Mutating a nanobody against a Brevundimonas DUF2442 protein

A phenylalanine on a short helix lay at the heart of the site, surrounded by aliphatic side chains and close to a β-strand with backbone groups available for pairing. This surface belonged to the target, a DUF2442 domain-containing protein from an unclassified Brevundimonas, and the binder was a nanobody (VHH). All structures and effects on binding described here came from computational prediction, and none from experiment.

Target sequence: MTEIRMVEARRVRALDGYRLEIVFDDDTVGVIDLTDFVGLGEVTEPLRDPAYFRRVFVEMGTPTWPNGCNIDPINAQMTMREAGTLRAVSAAV

Starting nanobody: QVQLQESGGGLVQPGGSLRLSCAASGSIEGIDVLGWYRQAPGKQRELVAAILRRIMSYYADSVKGRFTISRDNAKNTVYLQMNSLKPEDTAVYYCTALSVEENEDYWGQGTQVTVSS

Here is the predicted structure of the unmutated complex.
């Protein structure tokens, strides 16, 4: 049985190059690169515009864009953990 | 090639729940977008929810917080959990799969969901 950490995003910030910095409610932080996602279809098309990409916000613990696209915080953190890029907030300088 | 078959539709009272299932004939591991569309009588077809690869999702405003899309790769199945159903959710629900590499857009035949008191 796979252990699932039930986490929510506390904060999100758009970085250059279609990247997001996400701070989770378990006091971890990581960066995820969404370059491969912005071309997947009509719902991701607005994300190609850097000004629109920066409009990401946290809604009910989930990084979200105004059109309804969102990032699953559990899978995002799991991906960051598997890649070795997830860090404790005190180490995120 | 992927063939999709929906099930789990039916008649339910307002406030009730349903889980739709979509069985795929082939692996969904390489599919870029898995989604559910719905079409009510006299209305345009609308995207309700989608999973993009593994990390990104989409939910229409009208279902946000009530519906959850998920996938089980071992069973080659996509699910739509529908809670707190409203009469406005009455529609035929279609499972879809998009492969960008193959430039293919696969559709199921649809399953009817009716929410009425």
């Amino acid at each position: 049985m796979t252990e699932i950490r039930m986490v929510e995003a506390r904060r999100v910030r758009a970085l250059d190059g279609y990247r997001l910095e996400i701070v989770f409610d378990d006091d971890t932080v990581g960066v995820i690169d969404l370059t491969d996602f912005v071309g997947l279809g009509e719902v991701t098309e607005p994300l190609r515009d850097p000004a629109y990409f920066r409009r990401v916000f946290v809604e009910m613990g989930t990084p979200t864009w105004p059109n309804g696209c969102n990032i699953d915080p559990i899978n995002a953190q799991m991906t960051m953990r598997e890649a070795g890029t997830l860090r404790a907030v005190s180490a995120a300088v | 090639q992927v063939q999709l078959q929906e099930s789990g539709g039916g008649l339910v009272q307002p406030g009730g729940s349903l889980r739709l299932s979509c069985a795929a004939s082939g692996s969904i591991e390489g599919i870029d977008v898995l989604g559910w569309y719905r079409q009510a009588p006299g209305k345009q077809r609308e995207l309700v929810a989608a999973i993009l690869r593994r990390i990104m999702s989409y939910y229409a405003d009208s279902v946000k917080g009530r519906f959850t899309i998920s996938r089980d790769n071992a069973k080659n199945t996509v699910y739509l959990q529908m809670n707190s159903l409203k009469p406005e959710d009455t529609a035929v629900y279609y499972c879809t799969a998009l492969s960008v590499e193959e430039n293919e857009d696969y559709w199921g035949q649809g399953t009817q969901v009716t929410v009425s008191s």

Residues were numbered sequentially along each chain, without an antibody numbering scheme. The starting nanobody engaged mainly through CDR2. Its Arg53, Ile55 and Met56 gathered around that phenylalanine, the target's Phe37, while its Ile55 and Ser57 formed backbone hydrogen bonds with target Asp72 and Asn70. In each round the nanobody was mutated and compared with the template, the best design up to that point.

Round 1. Y58Q came out far behind in the prediction. In the template, CDR2 residue Tyr58 rested against the target's Val43 and Gly68, whereas the glutamine variant could not be placed with confidence. Glycine leaves backbone exposed for a flat ring to cover, a role that a flexible amide probably filled poorly.

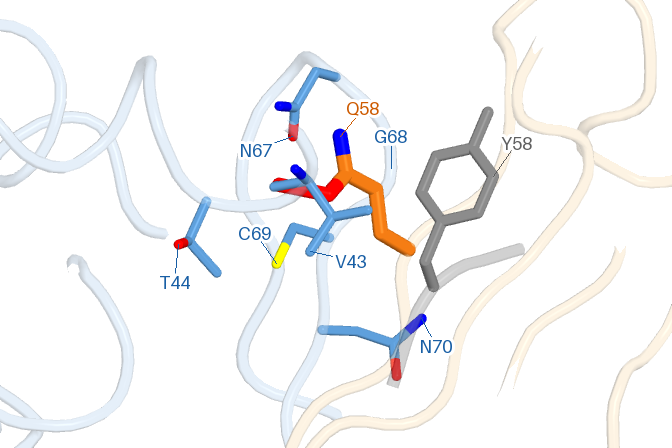
Y58Q near target Val43 and Gly68, with the old side chain in gray, the new one in orange and target residues in blue. Only one of the repeated predictions is pictured each time, with dashes for its possible hydrogen bonds; some don't hold up in repeat predictions, and the text doesn't count them.

Round 2. With D32T, in CDR1, predicted affinity decreased. Threonine touched the target's Leu40 as aspartate had, but the nanobody's Arg53 lost contact with that leucine. A side chain branched at the β-carbon may have disturbed the neighboring loop.

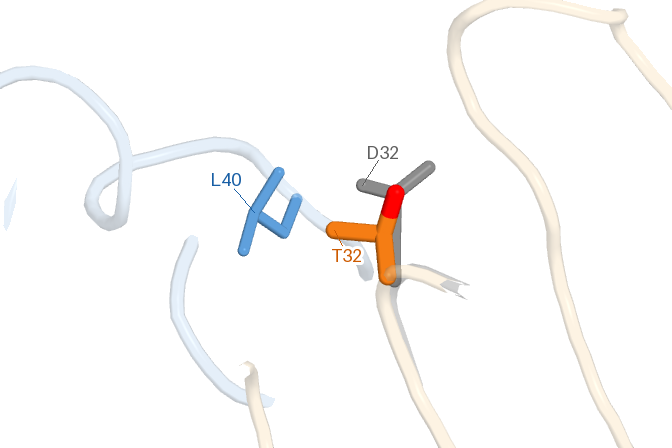
D32T beside target Leu40.

Round 3. I55Y increased predicted affinity and became the template. Isoleucine at this CDR2 position had contacted target Ile32, Phe37, Ile71 and Thr79. Tyrosine kept these partners and the backbone bond to Asp72, and also reached Leu34, Asn75 and Ala76, suggesting that it filled the largely nonpolar pocket more completely. Nearby, the nanobody's Arg53 gained a hydrogen bond to the backbone of target Asp36, and its Arg54 exchanged a hydrogen bond with Asn75 for a salt bridge with Glu82.

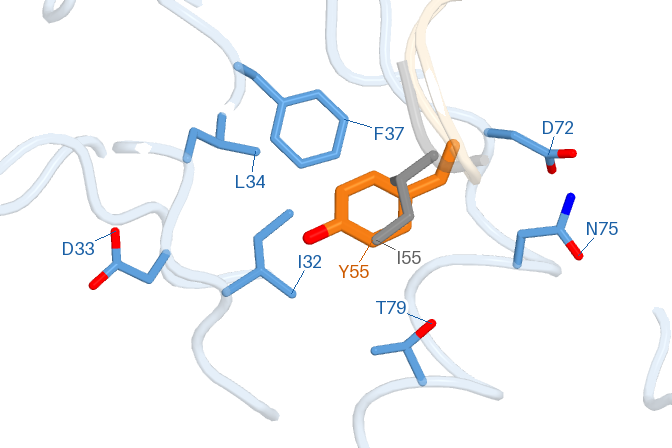
I55Y among target Ile32, Leu34, Phe37, Asn75 and Thr79.

Round 4. R53Y fell far behind in the prediction. The CDR2 arginine had lain along target Phe37 and Leu40 while bonding to the Asp36 backbone, and with tyrosine no reliable binding mode emerged. A rigid ring presumably could not reproduce arginine's combination of a pliable hydrocarbon stem and a charged, hydrogen-donating tip.

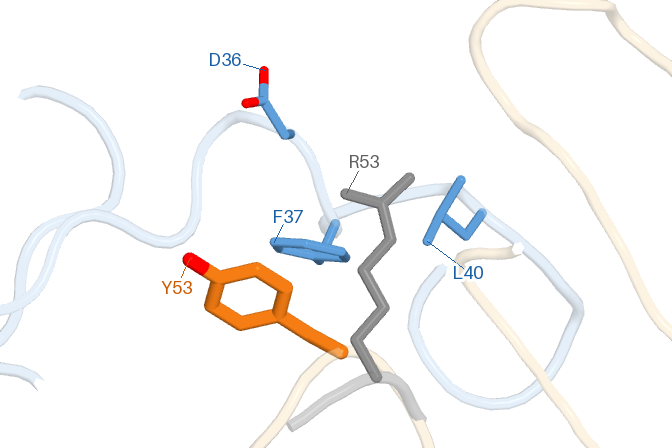
R53Y near target Asp36, Phe37 and Leu40.

Round 5. Predicted affinity decreased sharply with D32V. Aspartate had contacted the target's Leu40, a seemingly natural partner for valine, yet the modelled complex became uncertain. The contacts did not explain so large a loss, although valine shares the β-branching of the threonine tried earlier.

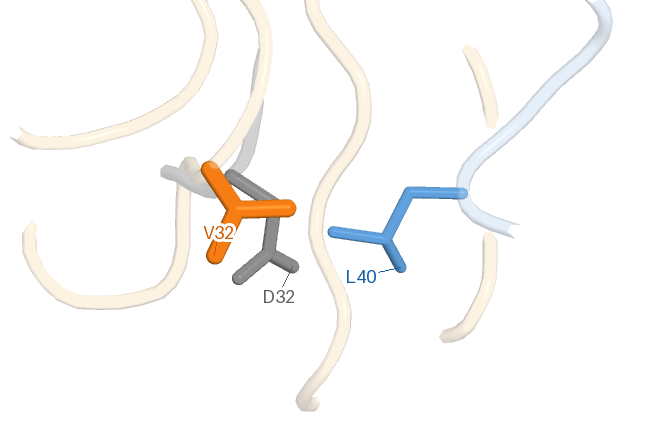
D32V beside target Leu40.

Round 6. Y55R produced a large decrease in predicted affinity. Tyrosine had sat among target Ile32, Leu34, Phe37 and Ile71, whereas the arginine variant found no dependable orientation. The likely cause was the cost of burying a charge in a pocket that had accepted both isoleucine and tyrosine.

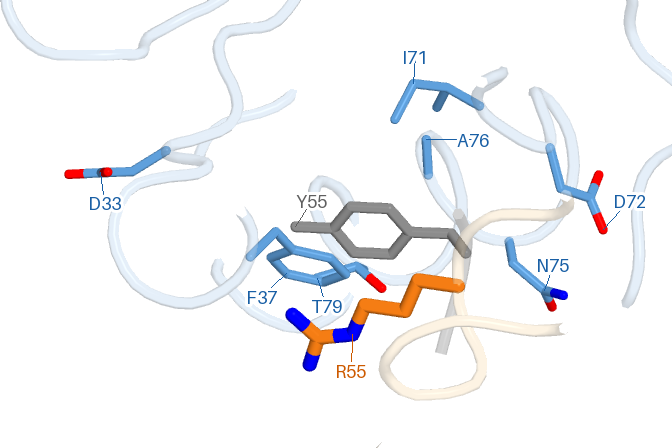
Y55R laid onto the template's pose, near target Phe37, Ile71, Asn75 and Thr79.

Round 7. L52F came out ahead in the prediction and was carried forward. In the template, this CDR2 leucine reached only the target's Leu40, while phenylalanine extended to Val43 and Thr44 as well. The wider nonpolar coverage apparently outweighed the loss of the nanobody's Asp32 contact with Leu40 and of its Arg53 hydrogen bond to Asp36.

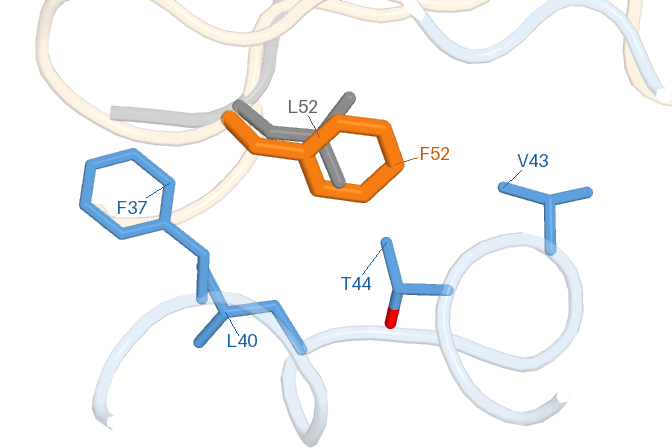
L52F against target Leu40, Val43 and Thr44.

Round 8. F52I decreased predicted affinity, so phenylalanine stayed. Isoleucine held on to target Leu40 and Thr44 but missed Val43. The Asp32 and Arg53 interactions lost in the previous round returned without making up the difference, which suggested that spanning this patch mattered more.

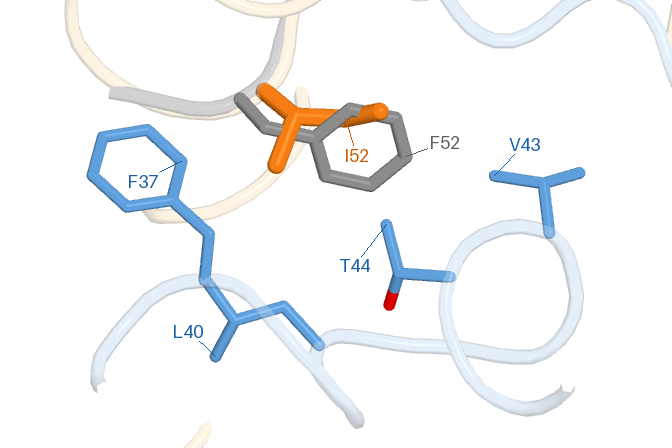
F52I against target Leu40, Val43 and Thr44.

Round 9. Y58L finished far behind the template in the prediction. Tyrosine's contacts with target Val43 and Gly68 gave way to a complex with no trustworthy geometry. Since leucine fared as poorly as glutamine, hydrophobicity alone seemed insufficient, and the ring's flat shape appeared to matter.

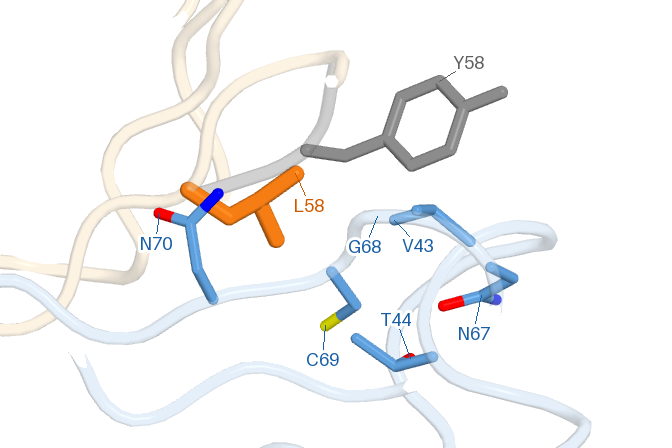
Y58L near target Val43 and Gly68.

Round 10. For Y58N/L98Q, predicted affinity decreased steeply. Tyr58 had covered target Val43 and Gly68, while Leu98 in CDR3 had only grazed target Leu40, and the double mutant could not be positioned reliably. Removal of the ring would fit the earlier results at position 58, but the two effects were not separated.

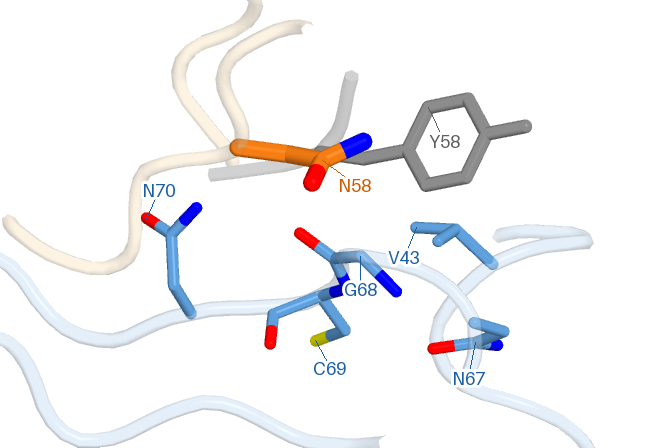
The Y58N mutation near target Val43, Gly68 and Asn70.

Round 11. Y59D increased predicted affinity, giving a new template. Tyrosine at this CDR2 position had merely brushed target Asn67, Gly68 and Asn70. Aspartate formed a backbone-to-backbone hydrogen bond with Gly68 and also hydrogen bonded to Asn70, and the nanobody's Arg53 regained its bond to Asp36. The short polar residue probably let CDR2 pair further along the target's strand.

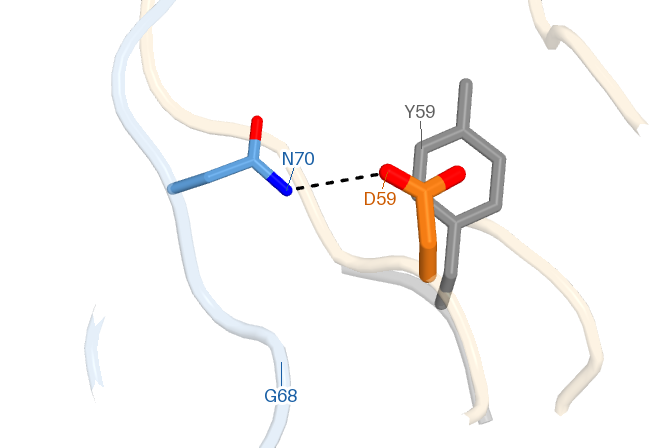
Y59D beside target Gly68 and Asn70.

Round 12. Y55I/S57N left predicted affinity essentially unchanged and was not adopted. Isoleucine retained target Ile32, Phe37, Asn75 and the Asp72 backbone bond, but gave up Leu34, Ile71, Ala76 and Thr79, and the nanobody's Arg53 lost its hydrogen bond. Asparagine paired with the target's Asn70 backbone just as serine had. The contacts did not account for the tie: either asparagine compensated, or tyrosine mattered less in this template.

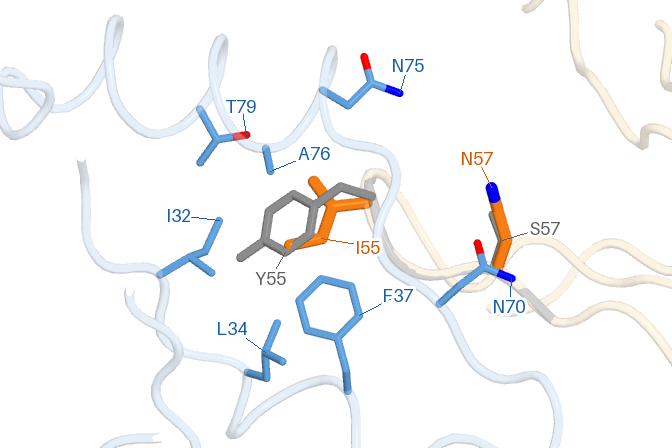
Y55I/S57N near target Ile32, Phe37, Asn70 and Asn75.

Round 13. S57K/Y58F came out ahead in the prediction, and both mutations entered the template. Lysine preserved the backbone pairing with target Asn70, and phenylalanine covered Val43, Gly68 and Cys69 as tyrosine had in the preceding template. The unchanged contacts offered no explanation, and neither mutation could be credited alone, but the hydroxyl of Tyr58 was evidently dispensable in this combination.

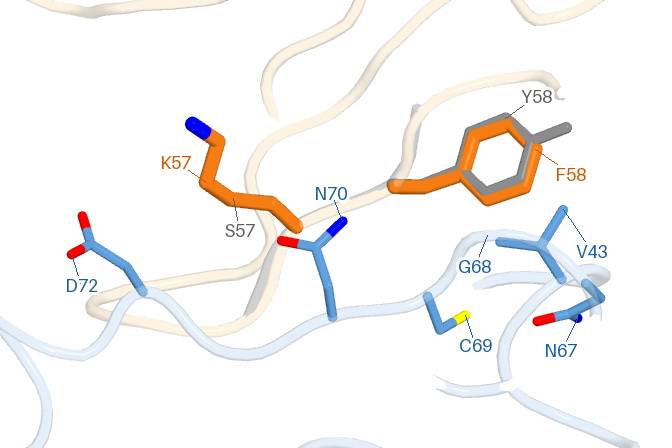
S57K/Y58F near target Val43, Gly68, Cys69, Asn70 and Asp72.

Round 14. A large decrease in predicted affinity followed M56R. The CDR2 methionine had nestled among target Leu34, Phe37, Leu47 and Ile71, and the arginine variant yielded no credible arrangement of the complex. These hydrocarbon side chains offered nothing to stabilize a charge, which plausibly explained the loss.

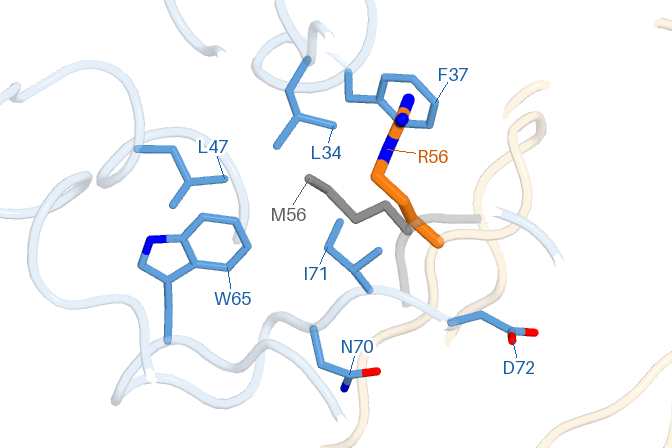
M56R laid onto the template's pose, among target Leu34, Phe37, Leu47 and Ile71.

Round 15. R53H placed the design far behind in the prediction. Histidine still touched target Phe37, but it lacked arginine's contact with Leu40 and its hydrogen bond to the Asp36 backbone. The compact ring was probably unable to span these residues.

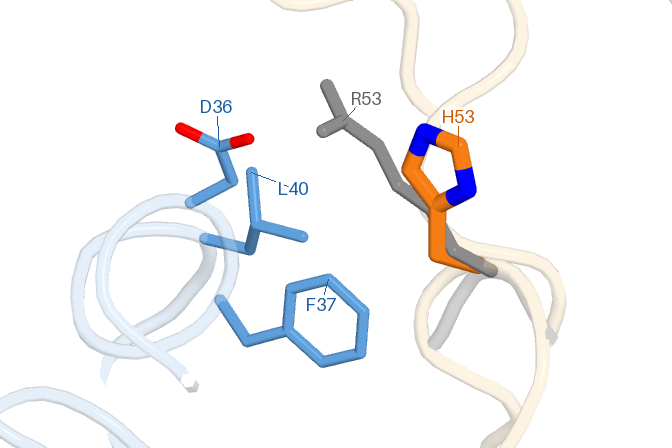
R53H near target Asp36, Phe37 and Leu40.

Round 16. With F58M, predicted affinity decreased greatly. Methionine kept target Val43 but left Gly68 and Cys69 uncovered. The nanobody's framework Leu47 also lost Val43, and its Arg53 lost the bond to Asp36. A new salt bridge from nanobody Lys57 to target Asp72 and a restored contact from Asp32 to Leu40 did not compensate, again suggesting a need for an aromatic face against the strand.

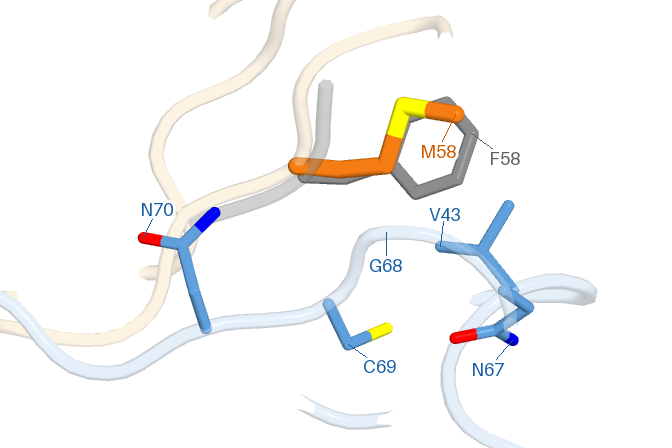
F58M near target Val43, Gly68 and Cys69.

Round 17. D32Q came out level in the prediction, and the template was retained. Glutamine, like aspartate here, only skimmed the target's Leu40. The nanobody's Arg53 settled against target Asp36 and its Lys57 formed a salt bridge with Asp72, with no net benefit. Position 32 thus seemed to tolerate a polar residue without β-branching, although threonine and valine had been tried on earlier templates.

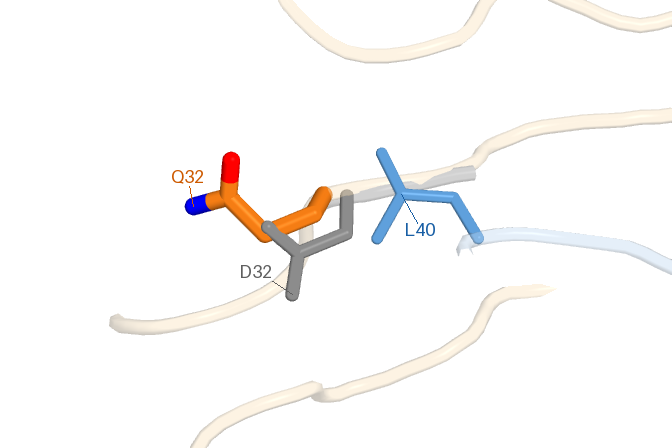
D32Q beside target Leu40.

Round 18. R53Q decreased predicted affinity by a wide margin. Glutamine preserved the contacts with target Phe37 and Leu40 but not the hydrogen bond to Asp36, while the nanobody's Met56 gained contact with target Trp65. Because that bond had also vanished in rounds 7 and 12 without an overall penalty, arginine's length or positive charge near the acidic Asp36 probably mattered too.

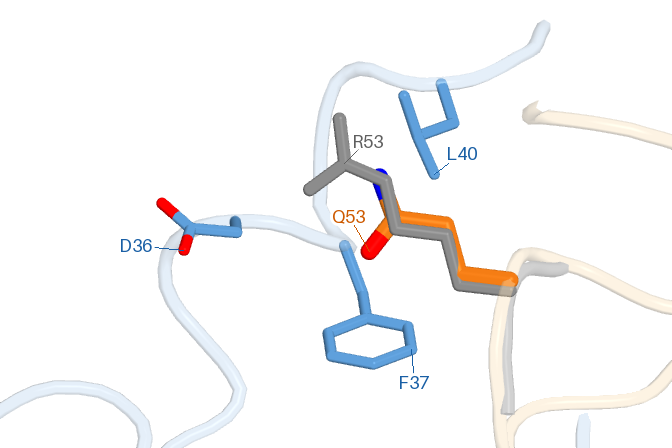
R53Q near target Asp36, Phe37 and Leu40.

Round 19. F52L/K57N came out far behind in the prediction. Leucine retained target Leu40 but surrendered Val43 and Thr44, while asparagine kept the backbone pairing with Asn70. New contacts with Leu40 from the nanobody's Asp32 and Val100 did not offset the loss. Removing the ring at position 52 agreed with rounds 7 and 8, but losing lysine may also have contributed.

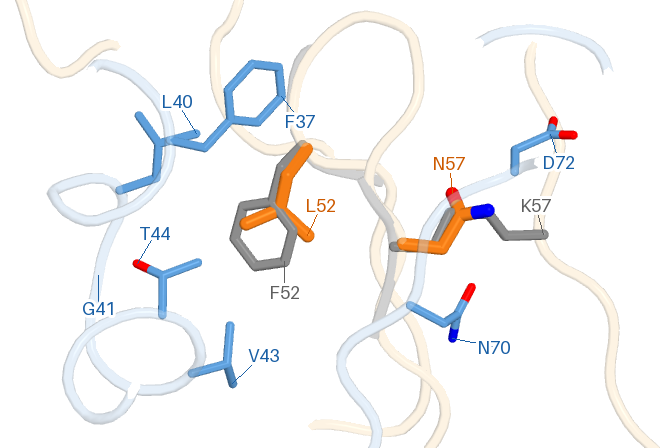
F52L/K57N near target Leu40, Val43, Thr44 and Asn70.

The best design overall was the template from round 13, which carried L52F/I55Y/S57K/Y58F/Y59D, all in CDR2. It came out far ahead of the starting nanobody in the prediction, and its interface was modelled with confidence.

Final nanobody: QVQLQESGGGLVQPGGSLRLSCAASGSIEGIDVLGWYRQAPGKQRELVAAIFRRYMKFDADSVKGRFTISRDNAKNTVYLQMNSLKPEDTAVYYCTALSVEENEDYWGQGTQVTVSS

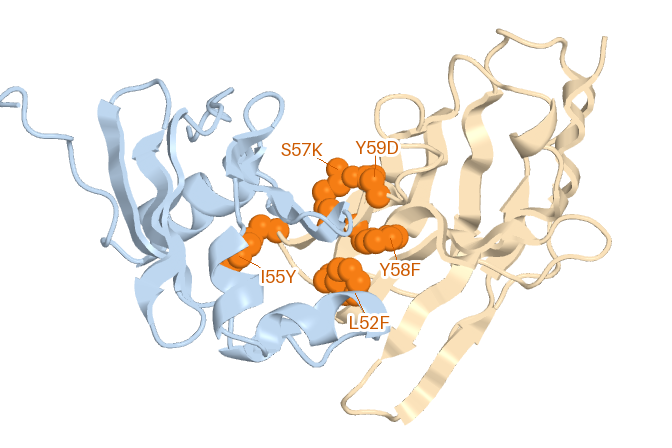
The whole final complex, with the target in pale blue, the nanobody in pale orange and side chains that differ from the start as orange spheres.

The predictions favored a binder whose CDR2 paired with the target's strand while filling the nonpolar surface around Phe37. Binder position 52 did best with phenylalanine spanning target Leu40, Val43 and Thr44, and position 58 needed an aromatic ring over Val43, Gly68 and Cys69. The pocket between target Ile32, Phe37 and Ile71 suited tyrosine at position 55, although isoleucine matched it when accompanied by Asn57. Methionine fitted the adjoining hydrophobic space at position 56, and arginine was preferred to every alternative tried at position 53.

Backbone hydrogen bonds ran from binder positions 55, 57 and 59 to target Asp72, Asn70 and Gly68, with aspartate favored over tyrosine at 59. Position 57 kept its pairing with serine, asparagine or lysine. Salt bridges from binder Arg54 to target Glu82 and from framework Lys64 to target Glu59 completed the interface, though neither residue was mutated. The predictions argued against arginine at the nonpolar positions 55 and 56, non-aromatic residues at 52 and 58, replacement of Arg53, and β-branched side chains at binder position 32.